Designing a minibinder for a Lacrimispora recombinase

How does a small protein cover a surface that mixes oily side chains with arginines and acids? Nonpolar groups gain from leaving water, while charged groups pay for it unless they find partners. That is the problem posed by our target, a resolvase/invertase-type recombinase catalytic domain-containing protein from Lacrimispora.

The target sequence, possibly one domain of the protein: MKTDNKKSVSRNAWIYCRVASNENNSIEMQRDRLIRFANERGFNIAGISQDIGSGLDFSRKGLAETKKAVCSKNADVVLVFNVSRIGRDTLKTTAYMKELNTLGAEFLSPTDGTIDIDFLEDAISRYYIKELS

The starting design, a helical minibinder of 93 residues: QDFSIYPLYFLIYQAEKFIDKMEKIKKKYPSLSKILDKKIEKTKKQIKEYMDFIENVDDDKLEEEAKKMFEKGEKELQKEIKEVEEEEKKAEQ

Backbone model:
């Protein structure tokens, strides 16, 4: 059995977009930029999900669709414009990203690059540990 | 142009590491405790400000305001780090 990493094959990307309100076609502009980014990087676009809603609300349907795609192995990279598109609640954002990362997905952003989820988790948990002590 | 809140997480982490460093210096040089306690509390308040900003900033203004906050915060943090290094050097003599 091969122990090789699958990094040598074209990666399957899931695009996730979020805006608080869709004024002036803002979600379409975000989506189109991410499609261009995926094409420039040679990703296979496995799907797109999007939400119009608060970054504090983690019951968003698009987040659930993104998670389902990662769980089913349809995608191994999630493309977001930046980390705030996933969420604004620091604990829930980090927890969501860590969960999908444990399932095999990386998060990549044209603004933020490869998002270091272990780093984010460290920063957030250190804050809450110090706040309690 | 395309600035985000992600660099603010680096700033928070750096500030947390700075607090750790100040706590270690306090143990080594107890005479610095009063000065360092003030700086630790200031740094904790700055971290809380960054966390609150991430959660509360208007989506429409997020990128512009995050850039301003990062630039101001990084400058302040480096100034405070330099001041603590100078106090530690004085205590070593």
């Amino acid at each position: 059995m091969k122990t090789d990493n699958k990094k040598s094959v074209s990666r399957n990307a899931w695009i996730y977009c979020r805006v608080a309100s869709n004024e002036n076609n803002s979600i379409e502009m975000q989506r189109d930029r991410l499609i261009r980014f995926a094409n420039e990087r040679g990703f296979n676009i496995a799907g797109i999900s999007q939400d119009i809603g608060s970054g504090l609300d983690f019951s968003r349907k698009g987040l659930a669709e993104t998670k389902k795609a990662v769980c089913s192995k349809n995608a191994d990279v999630v493309l977001v414009f930046n980390v705030s598109r996933i969420g604004r609640d620091t604990l829930k954002t980090t927890a969501y990203m860590k969960e999908l990362n444990t399932l095999g997905a990386e998060f990549l952003s044209p603004t933020d690059g490869t998002i270091d989820i272990d780093f984010l988790e460290d920063a957030i948990s250190r804050y809450y540990i110090k706040e309690l002590s | 142009q395309d600035f985000s809140i992600y660099p603010l997480y680096f700033l928070i982490y750096q500030a947390e590491k700075f607090i750790d460093k100040m706590e270690k210096i306090k143990k080594k040089y107890p005479s610095l405790s009063k000065i360092l306690d003030k700086k630790i509390e200031k740094t904790k308040k700055q971290i809380k400000e960054y966390m609150d900003f991430i959660e509360n900033v208007d989506d429409d203004k997020l990128e512009e305001e995050a850039k301003k906050m990062f630039e101001k915060g990084e400058k302040e943090l480096q100034k405070e780090i330099k001041e603590v290094e100078e106090e530690e050097k004085k205590a070593e003599q």

Every verdict on binding here is calculated from structures that are themselves predicted, and nothing is measured. Each mutant is made from, and compared with, the best design so far, which we call the working design.

What happens when Y9N puts a small amide in the binder's first helix? The calculation strongly disfavors it. Tyr9 lies against the target's Thr90, Leu120 and Ile124, whereas the mutant cannot be placed reliably. Asparagine is probably too short and polar to cover that largely oily patch. We keep tyrosine.

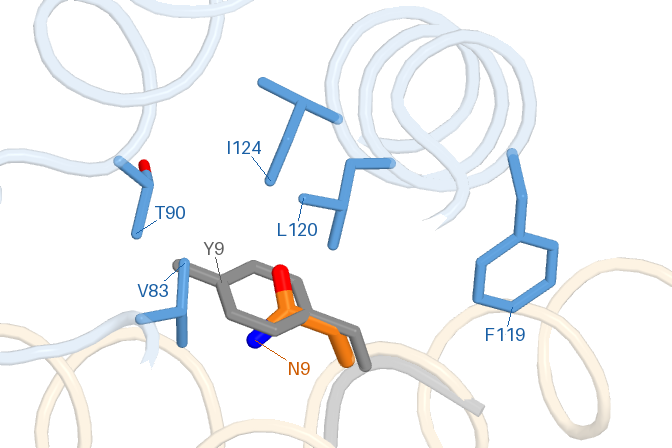
Y9N laid onto the earlier pose, with the old side chain gray, the new orange, and target Val83, Thr90, Phe119, Leu120 and Ile124 blue. The close-ups each come from a single predicted structure, whose polar contacts are dashed; only those that persist from model to model count as bonds in the text.

And if I54M unbranches a side chain in the second helix? This is predicted to be harmless, without earning a place. Both residues touch target Thr90 and hydrogen-bond to Arg88 through their backbone, which may explain the tolerance. Elsewhere, binder Glu63 gains a salt bridge to target Arg85, while binder Asp59 and Leu62 give up some contact.

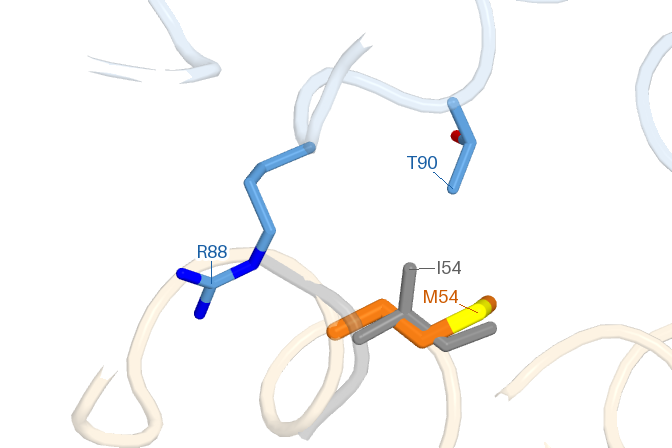
I54M beside target Arg88 and Thr90.

What about S4Y, in the binder's opening loop? It is predicted to be very harmful, so serine stays. Ser4 rests on target Asn82 and hydrogen-bonds to Asp112; with tyrosine, no dependable pose emerges. Both carry a hydroxyl, but the ring presumably holds it too far out and crowds the site.

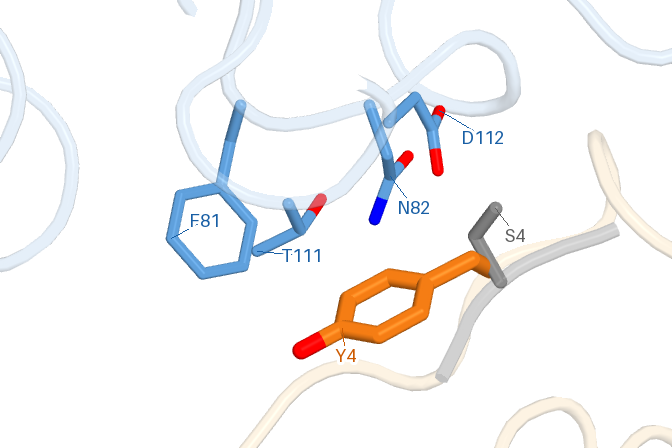
S4Y with target Phe81, Asn82, Thr111 and Asp112.

How does E55L fare, trading charge for hydrocarbon in the second helix? It is heavily disfavored by the calculation and dropped. Glu55 touches target Asp89 despite their like charges, yet leucine leaves the binder's placement uncertain. Perhaps this spot needs a polar group more than it needs relief from repulsion.

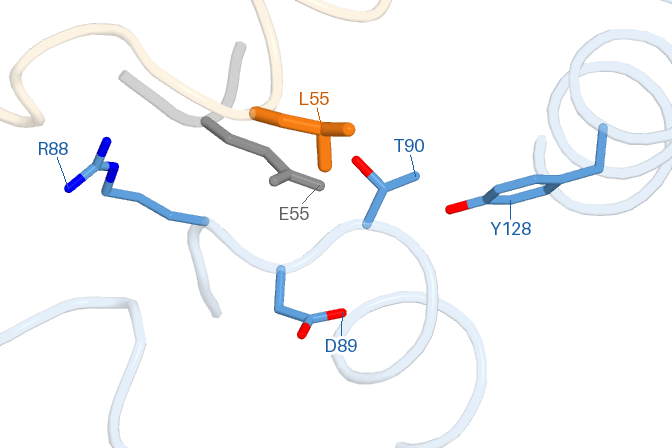
E55L with target Arg88, Asp89, Thr90 and Tyr128.

What follows when Y6G removes a side chain from the first helix? The predicted harm is large. Tyr6 covers target Asp112, Ile115 and Leu120 and hydrogen-bonds to the backbone of Asp116. The mutant has no trustworthy pose, plausibly because glycine supplies neither ring nor hydroxyl and also loosens helices. Tyrosine remains.

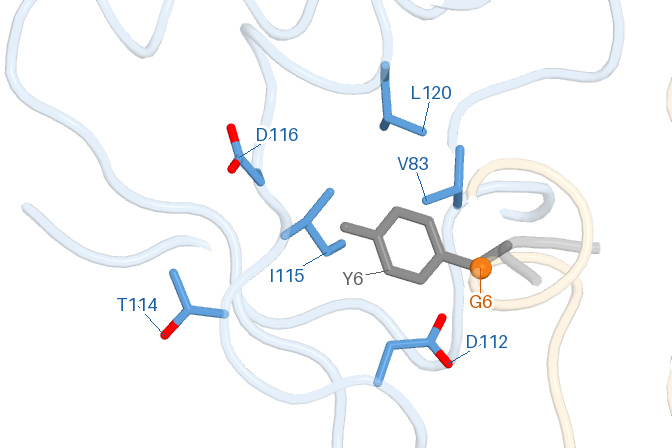
Y6G among target Val83, Asp112, Ile115, Asp116 and Leu120.

Suppose F10M and L62M put methionines in the first and third helices? The calculation is indifferent, and neither is adopted. Met10 meets target Phe119 as the ring does, while Met62 retains target Ser84 but loses Arg88. Binder Glu16 picks up target Ala123, and binder Asp59 leaves target Ala20. These shifts may roughly cancel.

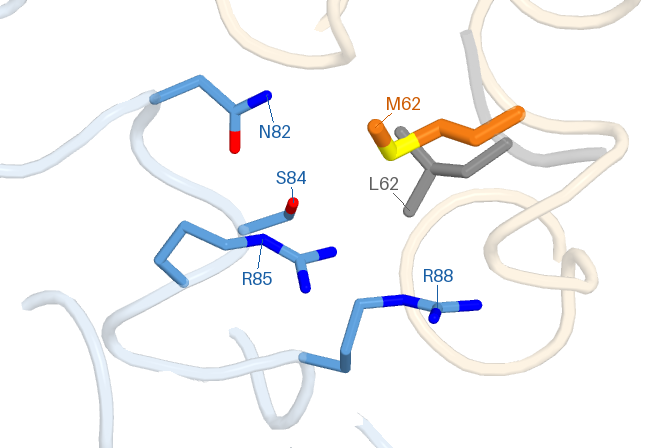
L62M near target Asn82, Ser84, Arg85 and Arg88.

What of Y13M with K17D, a turn apart on the first helix? The pair is predicted to be helpful and enters the working design. Tyr13 contacts target Phe119 and Ala123; flexible Met13 also reaches Asp122 and Arg126. Lys17 only grazes that arginine, positive beside positive, whereas Asp17 forms a salt bridge with it. Binder Ile19 also gains contact with target Lys130. Broader packing and matched charges could both contribute, and we cannot divide the credit.

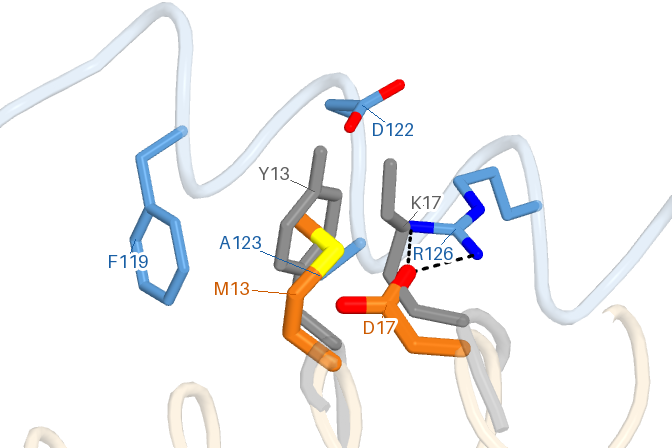
Y13M and K17D with target Phe119, Asp122, Ala123 and Arg126.

What does I5V do, shortening a first-helix side chain by one carbon? It is favored by the calculation, and we carry it forward. Ile5 presses against target Val83 and Ser84, which Val5 merely brushes. Less contact is no obvious advantage, but the smaller residue may let the surrounding interface settle more comfortably.

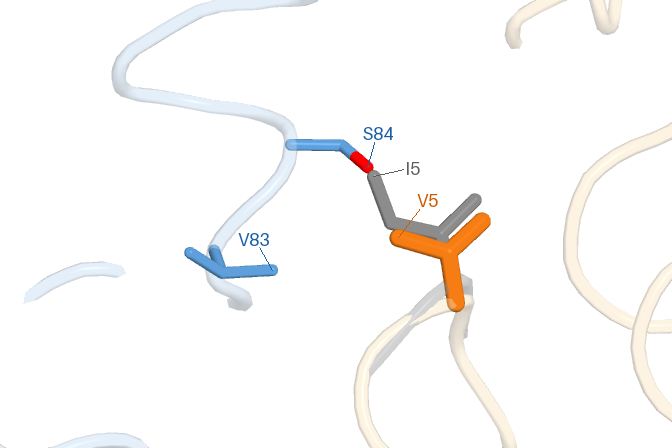
I5V beside target Val83 and Ser84.

How about a ring in the second helix, through M51F? The prediction hardly moves, so methionine stays. Met51 lies on target Thr90 and Tyr127, and phenylalanine adds Ile124. Apparently either nonpolar side chain covers this patch adequately.

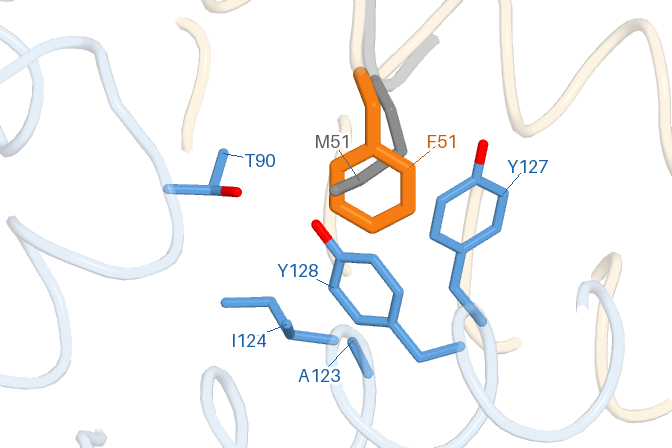
M51F with target Thr90, Ala123, Ile124, Tyr127 and Tyr128.

What happens with V57G, in the loop after the second helix? The calculation favors it, and glycine joins the working design. The backbone hydrogen bond from this position to target Arg88 persists, and the backbone of binder Phe53 now bonds to that arginine too. New salt bridges join binder Lys48 to target Glu131 and binder Glu63 to target Arg85. Glycine allows backbone angles that valine resists, which may help its neighbors line up.

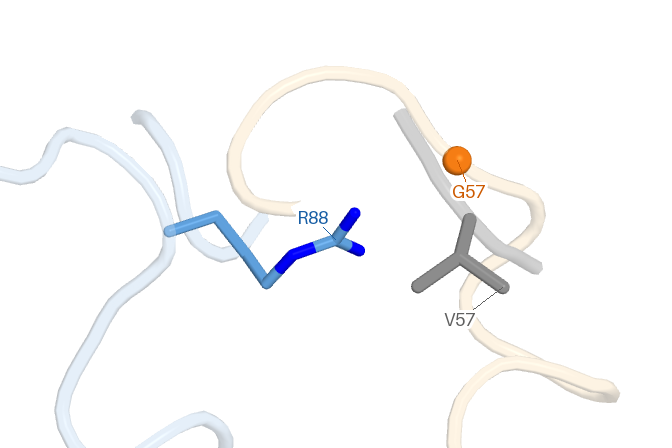
V57G next to target Arg88.

Does D2H, in the opening loop, change anything? It is predicted to be harmless, with no gain worth keeping. In the working design, Asp2 rests against target Phe81 and Thr111. Histidine holds on to Phe81 and exchanges Thr111 for a hydrogen bond to target Arg33, seemingly an even trade.

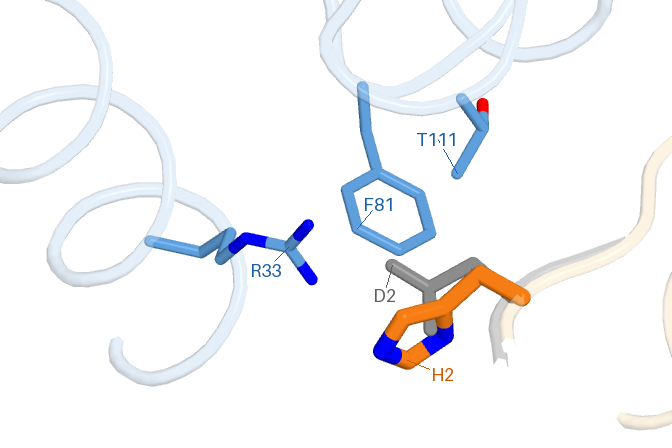
D2H with target Arg33, Phe81 and Thr111.

What if D59E, in the loop before the third helix, comes with E87L within that helix? Together they are neutral in the calculation and are left behind. Like Asp59, Glu59 forms salt bridges with target Arg18, Arg85 and Arg88, although the hydrogen bond to the backbone of Ala20 disappears, as does binder Glu63's salt bridge. Binder position 87 has no lasting target contact either way.

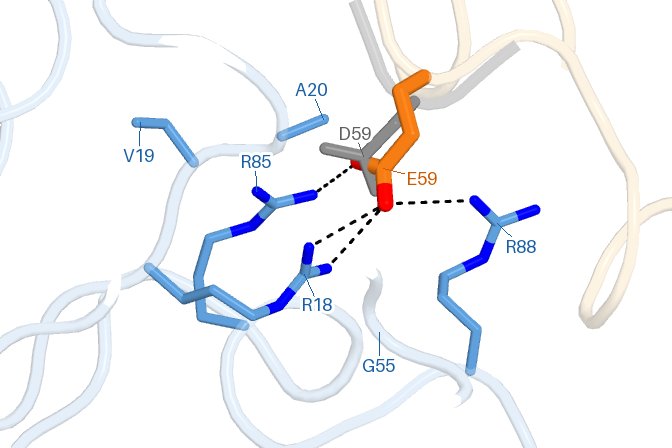
D59E, from the double mutant, with target Arg18, Ala20, Arg85 and Arg88.

And D59E alone? Again the mutation is predicted to be harmless, and aspartate stays. The same bridges survive and the same contacts go, suggesting that the arginine cluster cares more about negative charge than exact reach. The comparison also implies that E87L does little.

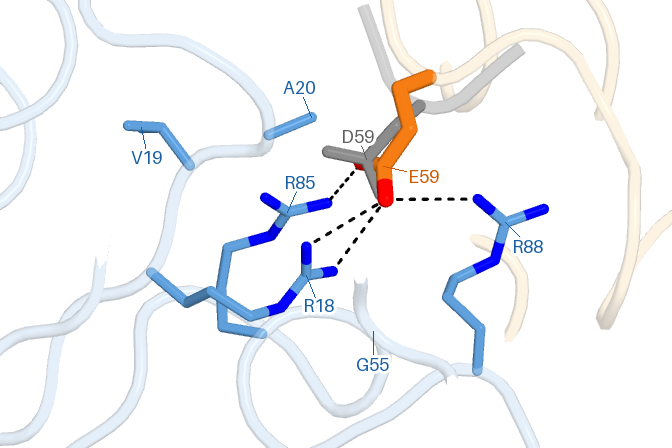
D59E alone, with target Arg18, Ala20, Arg85 and Arg88.

How do L62F and E63V fare together in the third helix? The calculation disfavors them sharply, and both are discarded. Leu62 touches target Arg88, whereas Phe62 touches Ser84. Valine forfeits Glu63's hydrogen bond to target Asn82 and salt bridge to Arg85. Binder Asp60 takes up that arginine, but binder Lys48 loses target Glu131. Lost polar pairing or added bulk could be responsible; this mutant cannot tell us which.

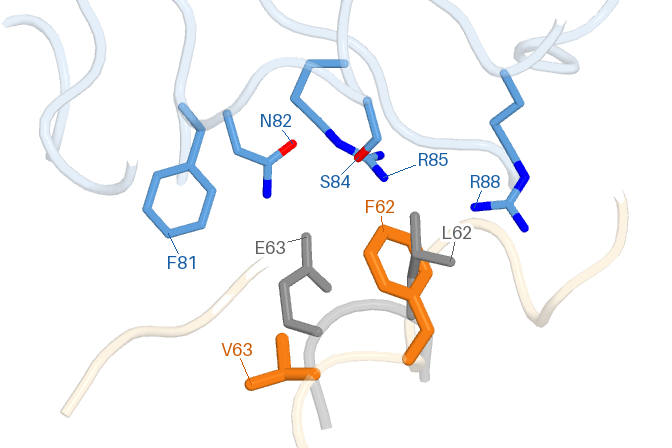
L62F and E63V with target Phe81, Asn82, Ser84, Arg85 and Arg88.

Back in the first helix, what does V5F bring? It is predicted to be harmful, so we retain valine. Where Val5 skims target Val83 and Ser84, the ring leans on both and on Arg88. With valine ahead of both isoleucine and phenylalanine, the likely lesson is that room here is limited.

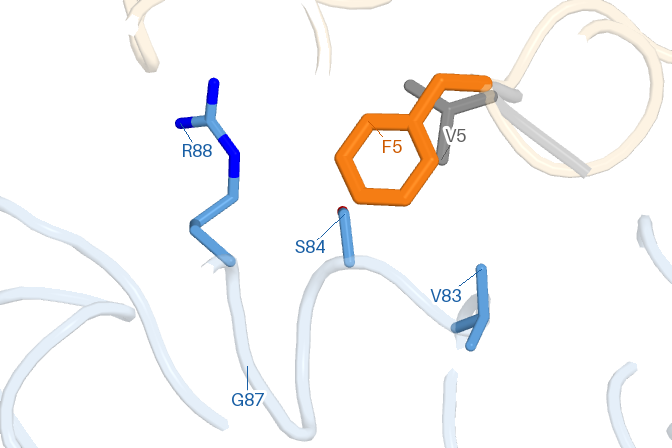
V5F with target Val83, Ser84, Gly87 and Arg88.

What if E55Q turns the second-helix acid into an amide? The calculation has no real preference, and glutamate remains. Glu55 by now hydrogen-bonds to target Thr90 and its backbone; glutamine preserves those bonds while removing the like charge near target Asp89. Set beside the leucine result, this suggests that hydrogen bonding matters more here than charge.

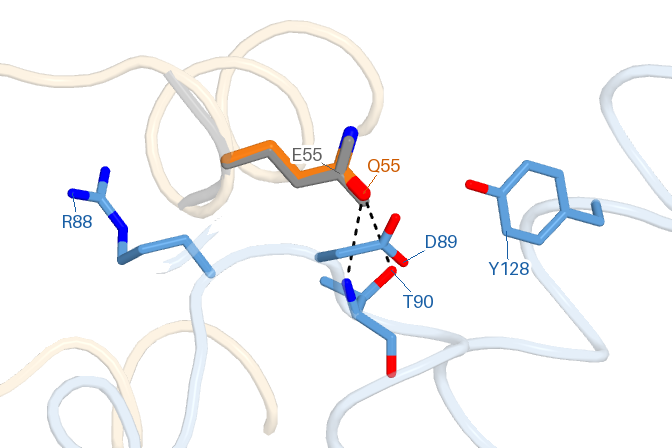
E55Q with target Arg88, Asp89, Thr90 and Tyr128.

What comes of pairing F10Y in the first helix with M51F in the second? The combination is predicted to be harmless but no better, and is set aside. Tyr10 keeps the contact with target Phe119, so its hydroxyl appears tolerated. Phe51 stays on target Tyr127 and swaps Thr90 for Ile124.

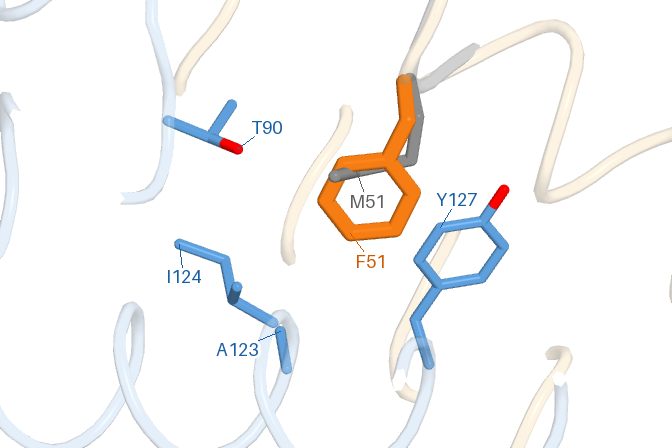
M51F, from the double mutant, with target Thr90, Ala123, Ile124 and Tyr127.

What happens when G57D adds an acid to the loop after the second helix? It is predicted to be harmful, so the working design keeps glycine. Gly57 hydrogen-bonds to target Arg88 through its backbone, whereas Asp57 only grazes target Ser84, Arg85 and Arg88. Binder Phe53 and Ile54 lose their backbone bonds to Arg88 too, and binder Lys48 parts from target Glu131. Binder Asp58 gains salt bridges to target Arg18 and Arg88, apparently too little to compensate. Like valine, aspartate may resist the loop shape that glycine permits.

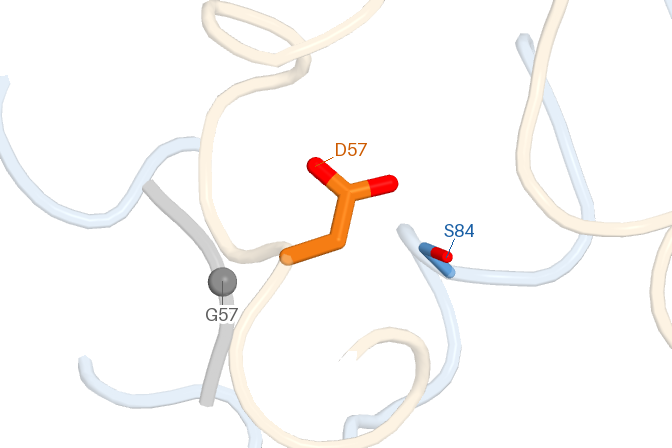
G57D beside target Ser84, with the earlier binder laid onto the new pose.

And a branched side chain in the first helix, with F10L? This is disfavored by the calculation, and phenylalanine stays. Leu10 still meets target Phe119, but binder Tyr6 loses contact with target Val83 and Ile115. Since methionine and tyrosine pass in their double mutants, the trouble may be leucine's shape rather than the missing ring.

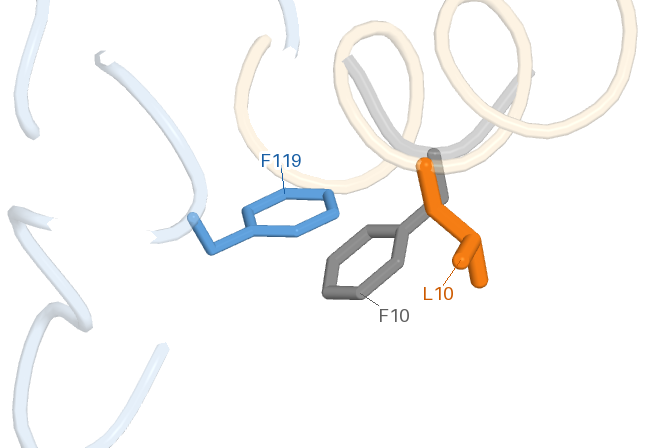
F10L beside target Phe119.

The best design overall carries I5V, Y13M, K17D and V57G. The calculation favors it greatly over the start, and its interface is predicted with confidence.

Its sequence: QDFSVYPLYFLIMQAEDFIDKMEKIKKKYPSLSKILDKKIEKTKKQIKEYMDFIENGDDDKLEEEAKKMFEKGEKELQKEIKEVEEEEKKAEQ

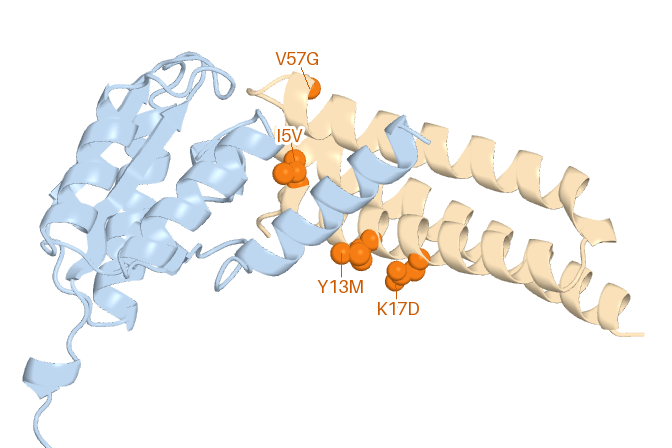
The final complex, with the target pale blue, the binder pale orange, and side chains that differ from the start as orange spheres.

So what does this target want from a binder? Along the first helix, the predictions favor Tyr6 and Tyr9 over the oily surface around target Leu120, with a ring, or perhaps methionine, at binder position 10. They favor Met13 and Asp17, tested only together, facing target Arg126. Binder position 51 accepts methionine or phenylalanine against target Tyr127.

On the polar side, the favored designs place an acid at binder position 59 among target Arg18, Arg85 and Arg88, with binder Glu63 alongside. They use glycine at 57, where the binder's backbone engages target Arg88, and glutamate or glutamine at 55 to hydrogen-bond with target Thr90. They also keep the binder's Ser4 and Val5 small.

The predictions argue against bulky rings at binder positions 4 and 5, stripping the tyrosines at 6 and 9, leucine at 10 or 55, aspartate at 57, and L62F combined with E63V. More contact does not by itself mean better predicted binding.